# Mutating a nanobody against a histidine triad protein

The target was a histidine triad nucleotide-binding protein from Candidatus Terrybacteria. The site comprised several β-strands, one side of a helix and the neighbouring loops, a surface mixing hydrophobic and charged side chains.

Target sequence: MACLFCRIARKETDTEIIAEVSEAVAFRDIQPKAPIHILIVPRRHLSSLADTTARDRELLGTLLDFSREVAASLGLQDRGYKVAINVGRGGGQVIEHLHLHLLGGWQQGPGTLDV

Starting nanobody: QVKLEESGGGLVQAGRSLRLSCAASEHLSNFLTMGWFRQAPGKERESVAVIYFVGGSISYADSVKGRFTISRDNAKKTLYLQMNSLKPEDTAVYYCAAIKATYDAKRSWGQGTQVTVSS

In silico complex, binder last:
């Protein structure tokens, strides 16, 4: 198993999964860039958003909906939060497995944010 | 702090059933997850069954699928594990565990209850 996020989604690592749907898992970023920083990761290995097609629309919708539910459970519904996707090296993507960043918990908003 | 108290363990013959209970000190809606873990002698603690409250999924270890059922009673703040068709390899200390719905919460553990399955 080469891909770290695939291994995490299969529960083959020590990473604590905090939320789960049939298509995806949620867990804390080990180097958070916000007071709350959760990664939303599909079980299926897609290298990036750029590698998705129209057949992946339902999965992409599920990932956004799951992000909303996780944010609500962590008390972010009224305070607000940011959902970001880094695409490719030029967009700051380091791990080549599609993932969404759920970021929040700031008192004054994110300011300038690199995820 | 969350307190979790397990009960229902004991000595039982293979093929029989046991039901474990875990009483929580607060309402179950306060958690992101609750579940059962076990640790057999000489082995690492392993996940047995976990409820993920966001999304509603339940995850079972492959070794217990079809034999064990996790459930809860919100009014009693209690998590259950129904263990049917018990095997000697199910012998372990069983722990209730939970993660509160706060970002920094670590997994909280109960004290454990011994289950011993004789052949």
């Amino acid at each position: 198993m080469a891909c770290l996020f695939c291994r995490i989604a299969r529960k083959e690592t020590d990473t604590e999964i905090i939320a789960e749907v049939s298509e995806a898992v949620a867990f804390r970023d080990i180097q958070p860039k916000a007071p709350i920083h959760i990664l939303i990761v599909p079980r299926r290995h897609l290298s990036s958003l750029a590698d998705t097609t129209a057949r992946d629309r339902e999965l992409l919708g599920t990932l956004l909906d799951f992000s909303r539910e996780v944010a609500a459970s962590l008390g972010l519904q009224d305070r607000g939060y940011k959902v970001a996707i880094n695409v490719g090296r030029g967009g700051g993507q380091v791990i080549e497995h599609l993932h969404l960043h759920l970021l929040g918990g700031w008192q004054q908003g994110p300011g300038t944010l690199d995820v | 702090q969350v307190k979790l108290e397990e009960s229902g363990g004991g000595l039982v013959q293979a093929g029989r059933s046991l039901r474990l209970s875990c009483a929580a000190s607060e309402h179950l809606s306060n958690f992101l997850t609750m579940g059962w873990f076990r640790q057999a002698p000489g082995k690492e603690r392993e996940s047995v069954a976990v409820i993920y409250f966001v999304g509603g999924s339940i995850s079972y270890a492959d070794s217990v699928k079809g034999r064990f059922t996790i459930s809860r009673d919100n009014a009693k703040k209690t998590l259950y594990l129904q263990m049917n068709s018990l095997k000697p390899e199910d012998t372990a200390v069983y722990y209730c565990a939970a993660i509160k719905a706060t970002y920094d919460a670590k997994r909280s553990w109960g004290q454990g209850t011994q289950v011993t399955v004789s052949s």

All structures and binding effects described here were inferred by computation, and none was observed experimentally. Residues are numbered sequentially along each chain, without an antibody numbering scheme. Each mutant was made from, and compared with, the best design so far, called the parent sequence. Mutations always refer to the nanobody.

## Mutant 1: I99W and A101Y

Both residues lay in CDR3, where Ile99 grazed the target's Glu16 and Ile17, and Ala101 grazed its Ser73. With the two mutations in the sequence, predicted affinity was far lower. The nanobody could not be placed reliably on the target. Two large aromatic rings may have crowded the interface, though either could have been responsible. The parent sequence was kept.

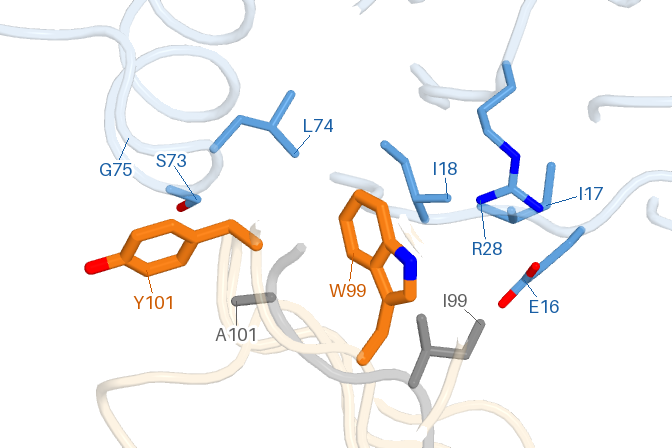
I99W and A101Y near target Glu16, Ile17 and Ser73, with old side chains in gray, new ones in orange and target residues in blue. Throughout, dashed lines are the polar contacts of just the one model drawn; the text goes by what most predictions agree on, which may be fewer bonds.

## Mutant 2: V54I and S59T

In CDR2, Val54 rested against the target's Ala19, Phe66, Glu69 and Val70, while Ser59 hydrogen-bonded to its Lys11. Compared with the parent sequence, this mutant showed a predicted loss of affinity. Each mutation added only a methyl group, but no dependable model of the complex emerged to show which mattered. The pair was dropped.

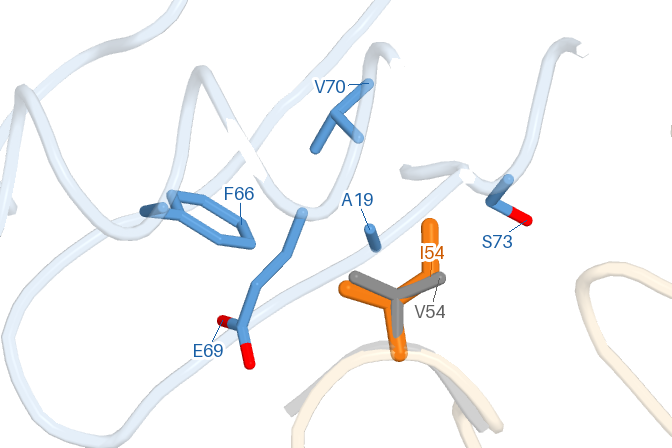
V54I with target Ala19, Phe66, Glu69, Val70 and Ser73.

## Mutant 3: Y52P and Y103T

Tyr52 of CDR2 lay across the target's Lys11, Ile17, Ala19 and Glu20, and Tyr103 of CDR3 leaned on its Ile36. Modelled recognition of the target was much poorer, and the binding geometry was uncertain. Losing both rings presumably removed considerable contact surface, and proline may also have distorted CDR2. Neither mutation was kept.

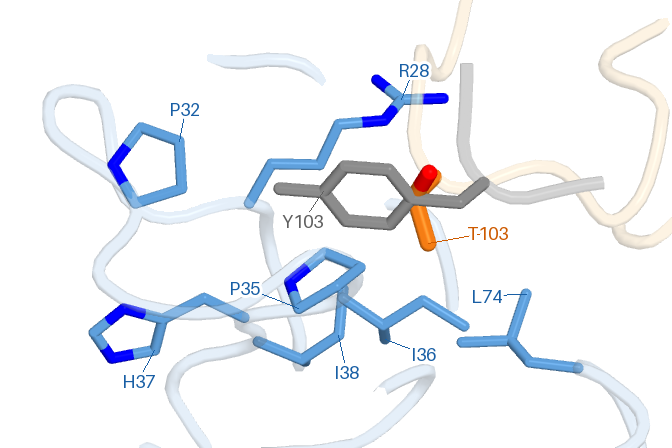
Y103T overlaid on the parent's pose, near target Pro35, Ile36, His37 and Ile38.

## Mutant 4: L32I

Leu32 of CDR1 made a hydrophobic contact with the target's Ile18. Introducing its isomer gave looser predicted binding, with no well-defined complex. Isoleucine is just as greasy but branches closer to the backbone, so shape probably mattered here as well as hydrophobicity. Leucine stayed.

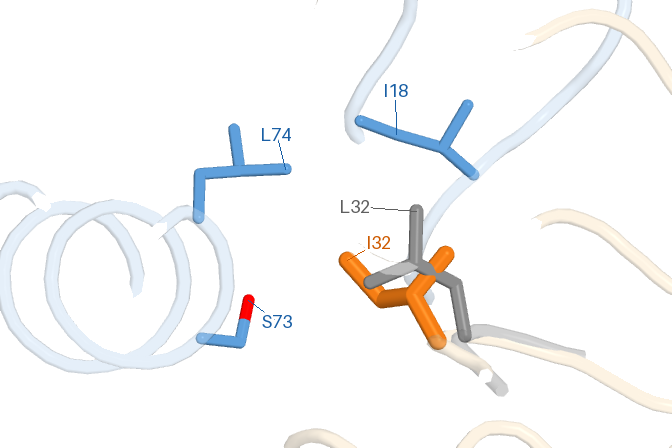
L32I with target Ile18, Ser73 and Leu74.

## Mutant 5: A105G

Ala105 of CDR3 formed a backbone hydrogen bond with the target's Arg28. Once glycine was in the sequence, computed affinity was lower, and the placement became unreliable. Glycine can make the same backbone bond, so the cost more likely came from a floppier loop or the missing methyl group. The mutation was discarded.

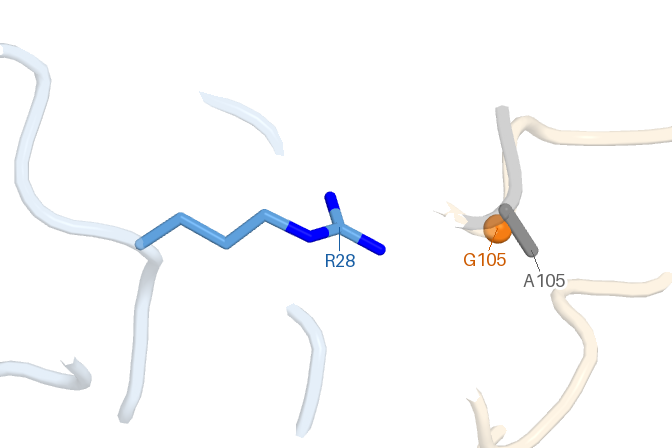
A105G beside target Arg28.

## Mutant 6: A105H

The same alanine, with its backbone bond to the target's Arg28, was next replaced by histidine. Relative to the parent sequence, the predicted loss of affinity was large. No trustworthy complex was obtained, but a rigid, polar ring may have been a poor match for the target's nearby Ile36, Ile38 and Leu74. The parent sequence stood.

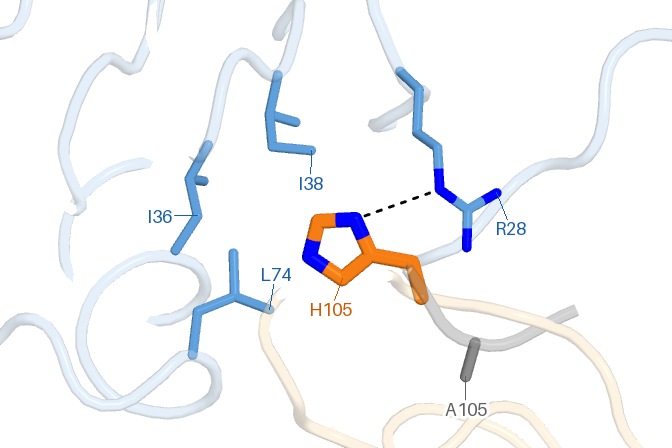
A105H with target Arg28, Ile36, Ile38 and Leu74.

## Mutant 7: S59D

Ser59 of CDR2 was hydrogen-bonded to the target's Lys11. In the aspartate mutant, predicted recognition was essentially intact. Asp59 formed a salt bridge with that lysine, and the nanobody's Tyr103 picked up a contact with target His37. An exposed ion pair often gains little over a hydrogen bond, because both charges must shed water, which could explain the even trade. Serine was retained.

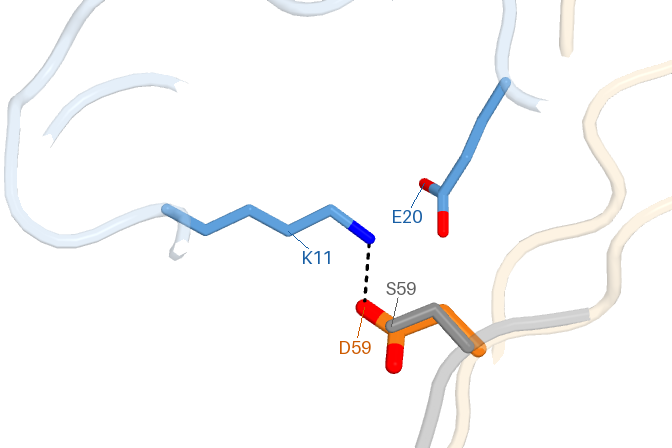
S59D with target Lys11 and Glu20.

## Mutant 8: V54I and A105M

Val54 sat against the target's Ala19, Phe66, Glu69 and Val70, and Ala105 held Arg28 through a backbone bond. Introducing these two mutations gave tighter predicted binding.

Ile54 kept the valine's contacts and reached Ser73 on the target helix. Met105 preserved the backbone bond and laid its side chain against the target's Arg28, Ile38 and Leu74. The nanobody's Tyr103 also gained contacts with target Leu76 and Gly105, and a hydrogen bond to Arg79. Flexible, nonpolar methionine plausibly fitted a patch that alanine left unfilled and histidine suited badly. V54I had also appeared in the unsuccessful mutant 2, but neither mutation was tested alone, so the credit belonged to the pair. This became the parent sequence.

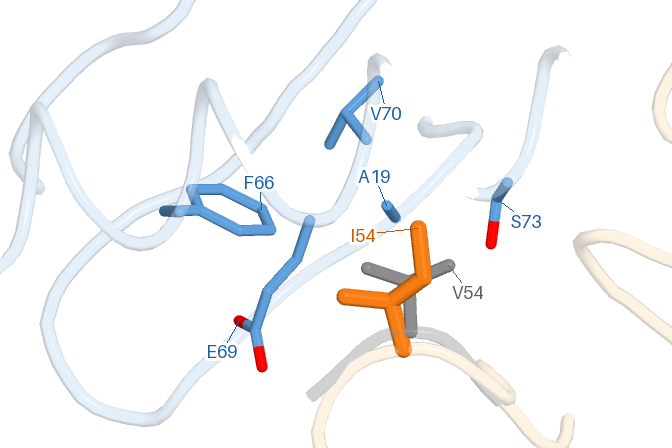
V54I against target Ala19, Phe66, Glu69, Val70 and Ser73.

## Mutant 9: L32P and R107N

Leu32 touched the target's Ile18, and Arg107 of CDR3 lay against its Glu16 in a salt bridge. With proline and asparagine in place, predicted affinity was far lower, and the complex was poorly defined. Neutral asparagine could not reproduce the ion pair, and proline offered less hydrophobic reach while constraining CDR1. Either change could have done the damage, and both were dropped.

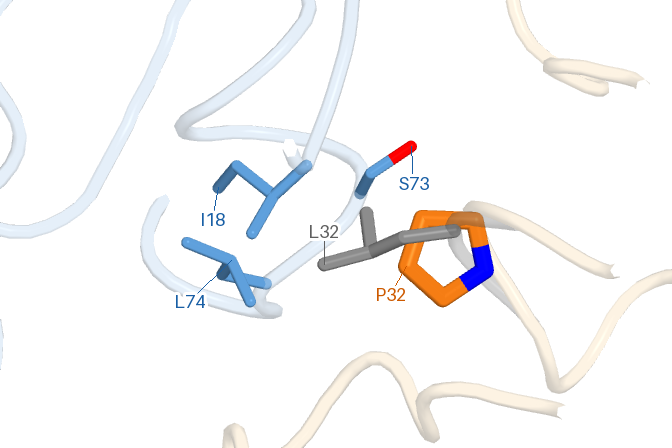
L32P overlaid on the parent's pose, with target Ile18, Ser73 and Leu74.

## Mutant 10: I54H and S59H

Ile54 nestled between the target's Ala19 and Phe66 and its helical Glu69, Val70 and Ser73. Ser59 by now only brushed target Lys11. Against the parent sequence, the double histidine mutant showed a large predicted loss of affinity, without a credible binding mode. A polar ring seemed ill suited to the largely nonpolar surroundings of position 54, although the effect of His59 could not be separated. The parent sequence was unchanged.

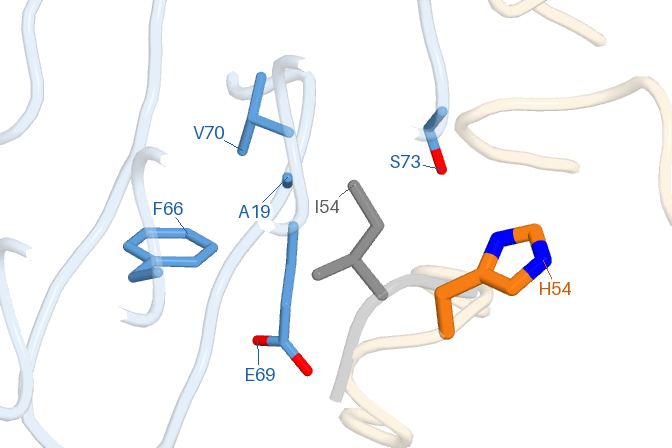
I54H overlaid on the parent's pose, among target Ala19, Phe66, Glu69, Val70 and Ser73.

## Mutant 11: I99P and Y103F

Ile99 rested on the target's Glu16. Tyr103 contacted its Ile36, Leu76 and Gly105, and both touched and hydrogen-bonded to Arg79. Computed recognition in this mutant was much poorer, and its placement was unresolved. Phenylalanine lacks the hydroxyl that probably bonded to Arg79, while proline could have reshaped the start of CDR3. The pair was rejected.

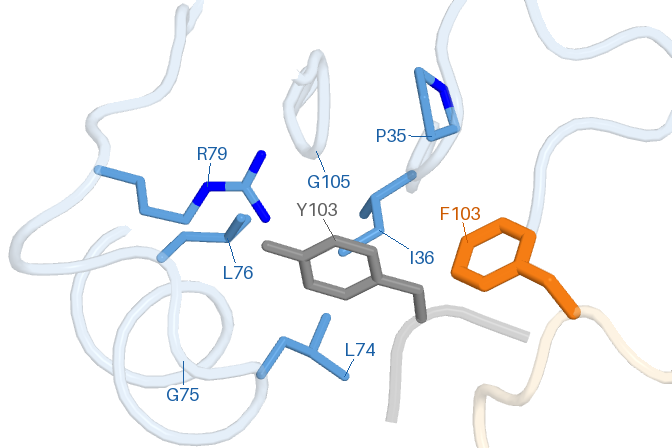
Y103F overlaid on the parent's pose, near target Ile36, Leu76, Arg79 and Gly105.

## Mutant 12: I99P

Here Ile99, the neighbour of the target's Glu16, was mutated alone. Introducing proline gave far looser predicted binding and no reliable complex. Proline removes a backbone NH and restricts the chain's torsion, which may have disturbed the base of CDR3. This mutation was enough to account for mutant 11, leaving the effect of Y103F unknown. Isoleucine stayed.

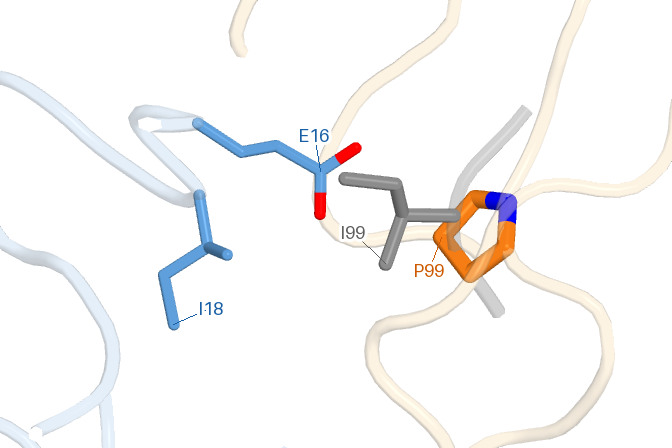
I99P overlaid on the parent's pose, beside target Glu16 and Ile18.

## Mutant 13: T33I and M105P

Thr33 of CDR1 touched the target's Ile18. Met105 lay against its Arg28, Ile38 and Leu74, with the backbone bond to Arg28. Once both mutations were present, modelled affinity was far lower.

Ile33 still touched Ile18. Pro105 kept the backbone bond and the Leu74 contact, but no longer lay against Arg28 or Ile38. That lost packing was the most visible explanation, though T33I may have contributed. Neither was carried forward.

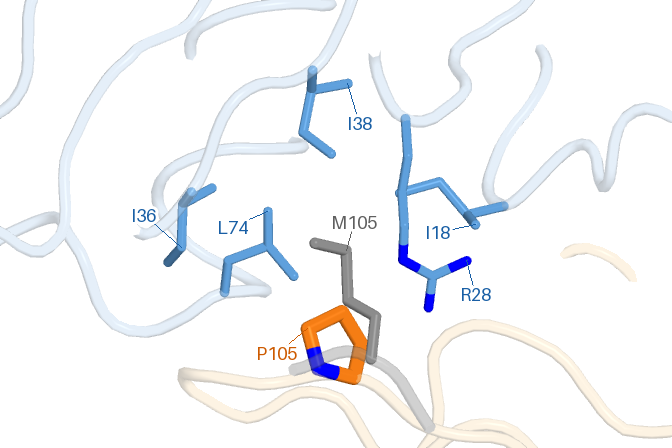
M105P with target Ile18, Arg28, Ile36, Ile38 and Leu74.

## Mutant 14: I54F

Ile54 occupied the space bounded by the target's Ala19, Phe66, Glu69, Val70 and Ser73. Compared with the parent sequence, the phenylalanine mutant showed a large computed loss of affinity and could not be positioned with confidence. As with histidine, a ring was probably too bulky or too flat for a niche that accepted valine and isoleucine. Ile54 remained.

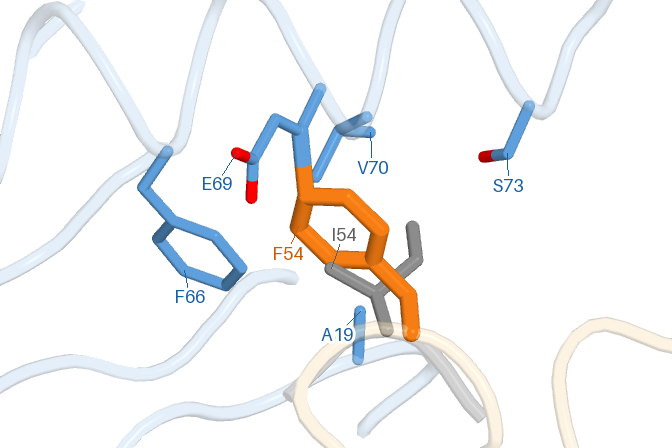
I54F among target Ala19, Phe66, Glu69, Val70 and Ser73.

## Mutant 15: L32F and G55D

Leu32 contacted the target's Ile18, while Gly55 of CDR2 only skimmed its Glu20 and Val21. Predicted recognition was much poorer in this mutant, and the model of the complex was doubtful. Phenylalanine may have overfilled the leucine's place, and aspartate would have brought a negative charge close to Glu20. Both were discarded, with the blame undivided.

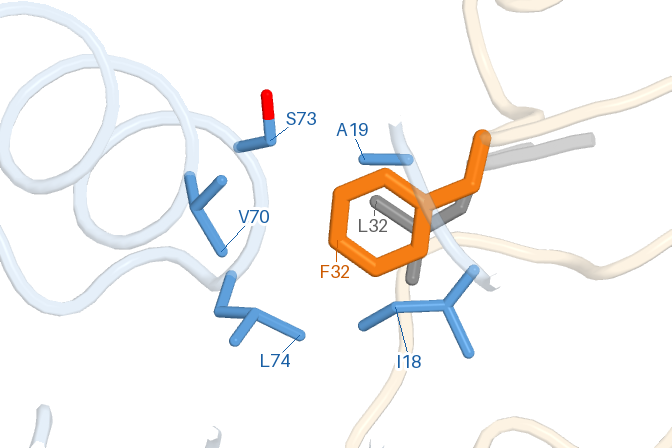
L32F near target Ile18, Ala19, Val70, Ser73 and Leu74.

## Mutant 16: G55S and S57R

Gly55 made glancing contact with the target's Glu20 and Val21, and Ser57, also in CDR2, touched and hydrogen-bonded to Glu20. Introducing serine and arginine gave tighter predicted binding.

Ser55 hydrogen-bonded to the backbone of Glu20 and touched Val21. Arg57 stretched along the target's Glu20, Val21 and Ser22, forming a salt bridge with Glu20. Elsewhere, the nanobody's Met105 gained target Ile18, while Ile54 lost Ala19 and Phe66. The firmer hold on this strand apparently outweighed those losses and the closeness of Arg57 to the target's like-charged Arg43. The two mutations were carried forward together as the new parent sequence, their separate contributions unknown.

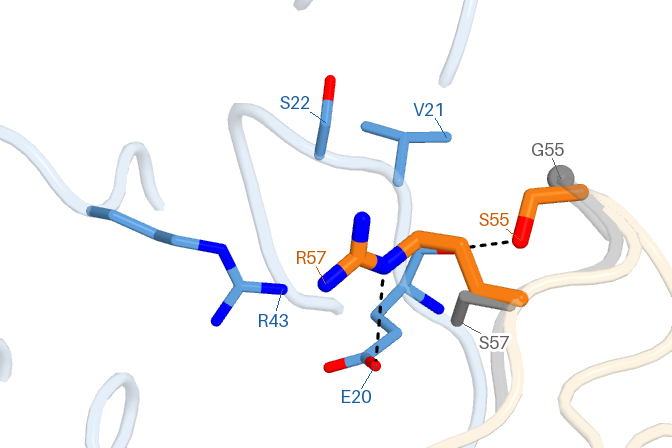
G55S and S57R with target Glu20, Val21, Ser22 and Arg43.

## Mutant 17: K100P

Lys100 of CDR3 had no persistent contact with the target. With proline in its place, predicted affinity was higher. Pro100 made no lasting contact either, so the contacts did not explain the gain. Proline may have stiffened the loop in a useful conformation, in contrast to its effect one residue earlier. The mutation was kept.

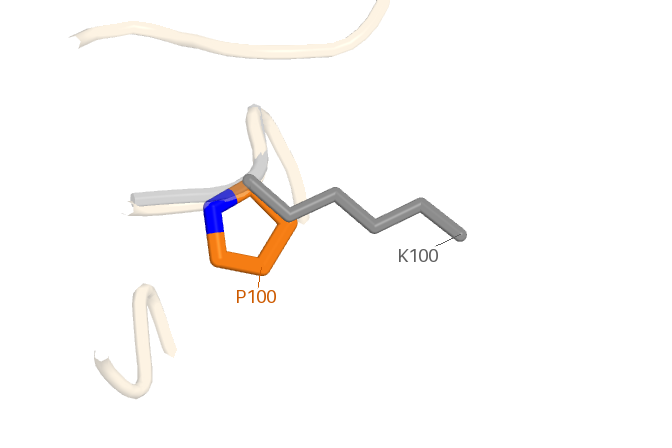
K100P, with no target residue near enough to be drawn.

## The best design

Mutant 17 was the best overall, carrying V54I, G55S, S57R, K100P and A105M. It was predicted to bind far better than the starting nanobody, and its interface was modelled with confidence.

Final nanobody: QVKLEESGGGLVQAGRSLRLSCAASEHLSNFLTMGWFRQAPGKERESVAVIYFISGRISYADSVKGRFTISRDNAKKTLYLQMNSLKPEDTAVYYCAAIPATYDMKRSWGQGTQVTVSS

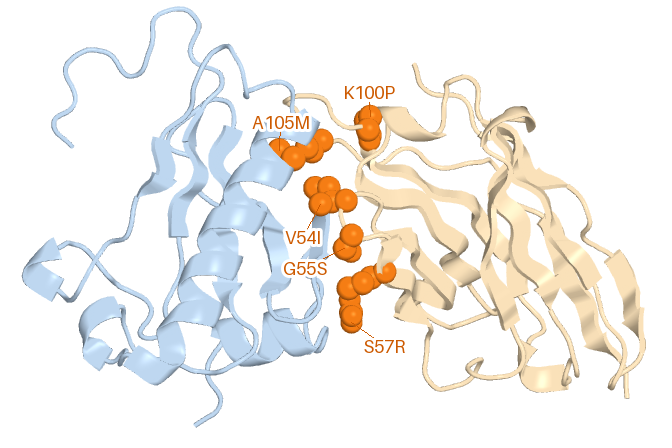
The whole final complex, with the target in pale blue, the nanobody in pale orange and side chains that differ from the start as orange spheres.

## What this target wants from a binder

The predictions favored hydrophobic cover for the target's Ile18, supplied by nanobody Leu32, Thr33, Ile99 and Met105. At position 105 they favored a long, flexible, nonpolar side chain that also reached target Ile38 and Leu74, with backbone bonds from positions 104 and 105 to Arg28. Position 54 suited a branched aliphatic residue against the helix. Tyrosines covered the target's Ile17, Ala19 and Glu20 from position 52, and its Ile36 and Leu76 from position 103, which also hydrogen-bonded to Arg79.

Around this core, the favored design paired Arg57 with target Glu20 and Arg107 with Glu16. It placed small polar residues at 55, for the Glu20 backbone, and at 59, where serine or aspartate served Lys11 about equally.

On the evidence of single mutations, the predictions argued against isoleucine at 32, phenylalanine at 54, proline at 99, and glycine or histidine at 105. Other unfavorable mutations were seen only in pairs and were less certain. Proline was favored only at position 100, where it displaced no steady contact with the target.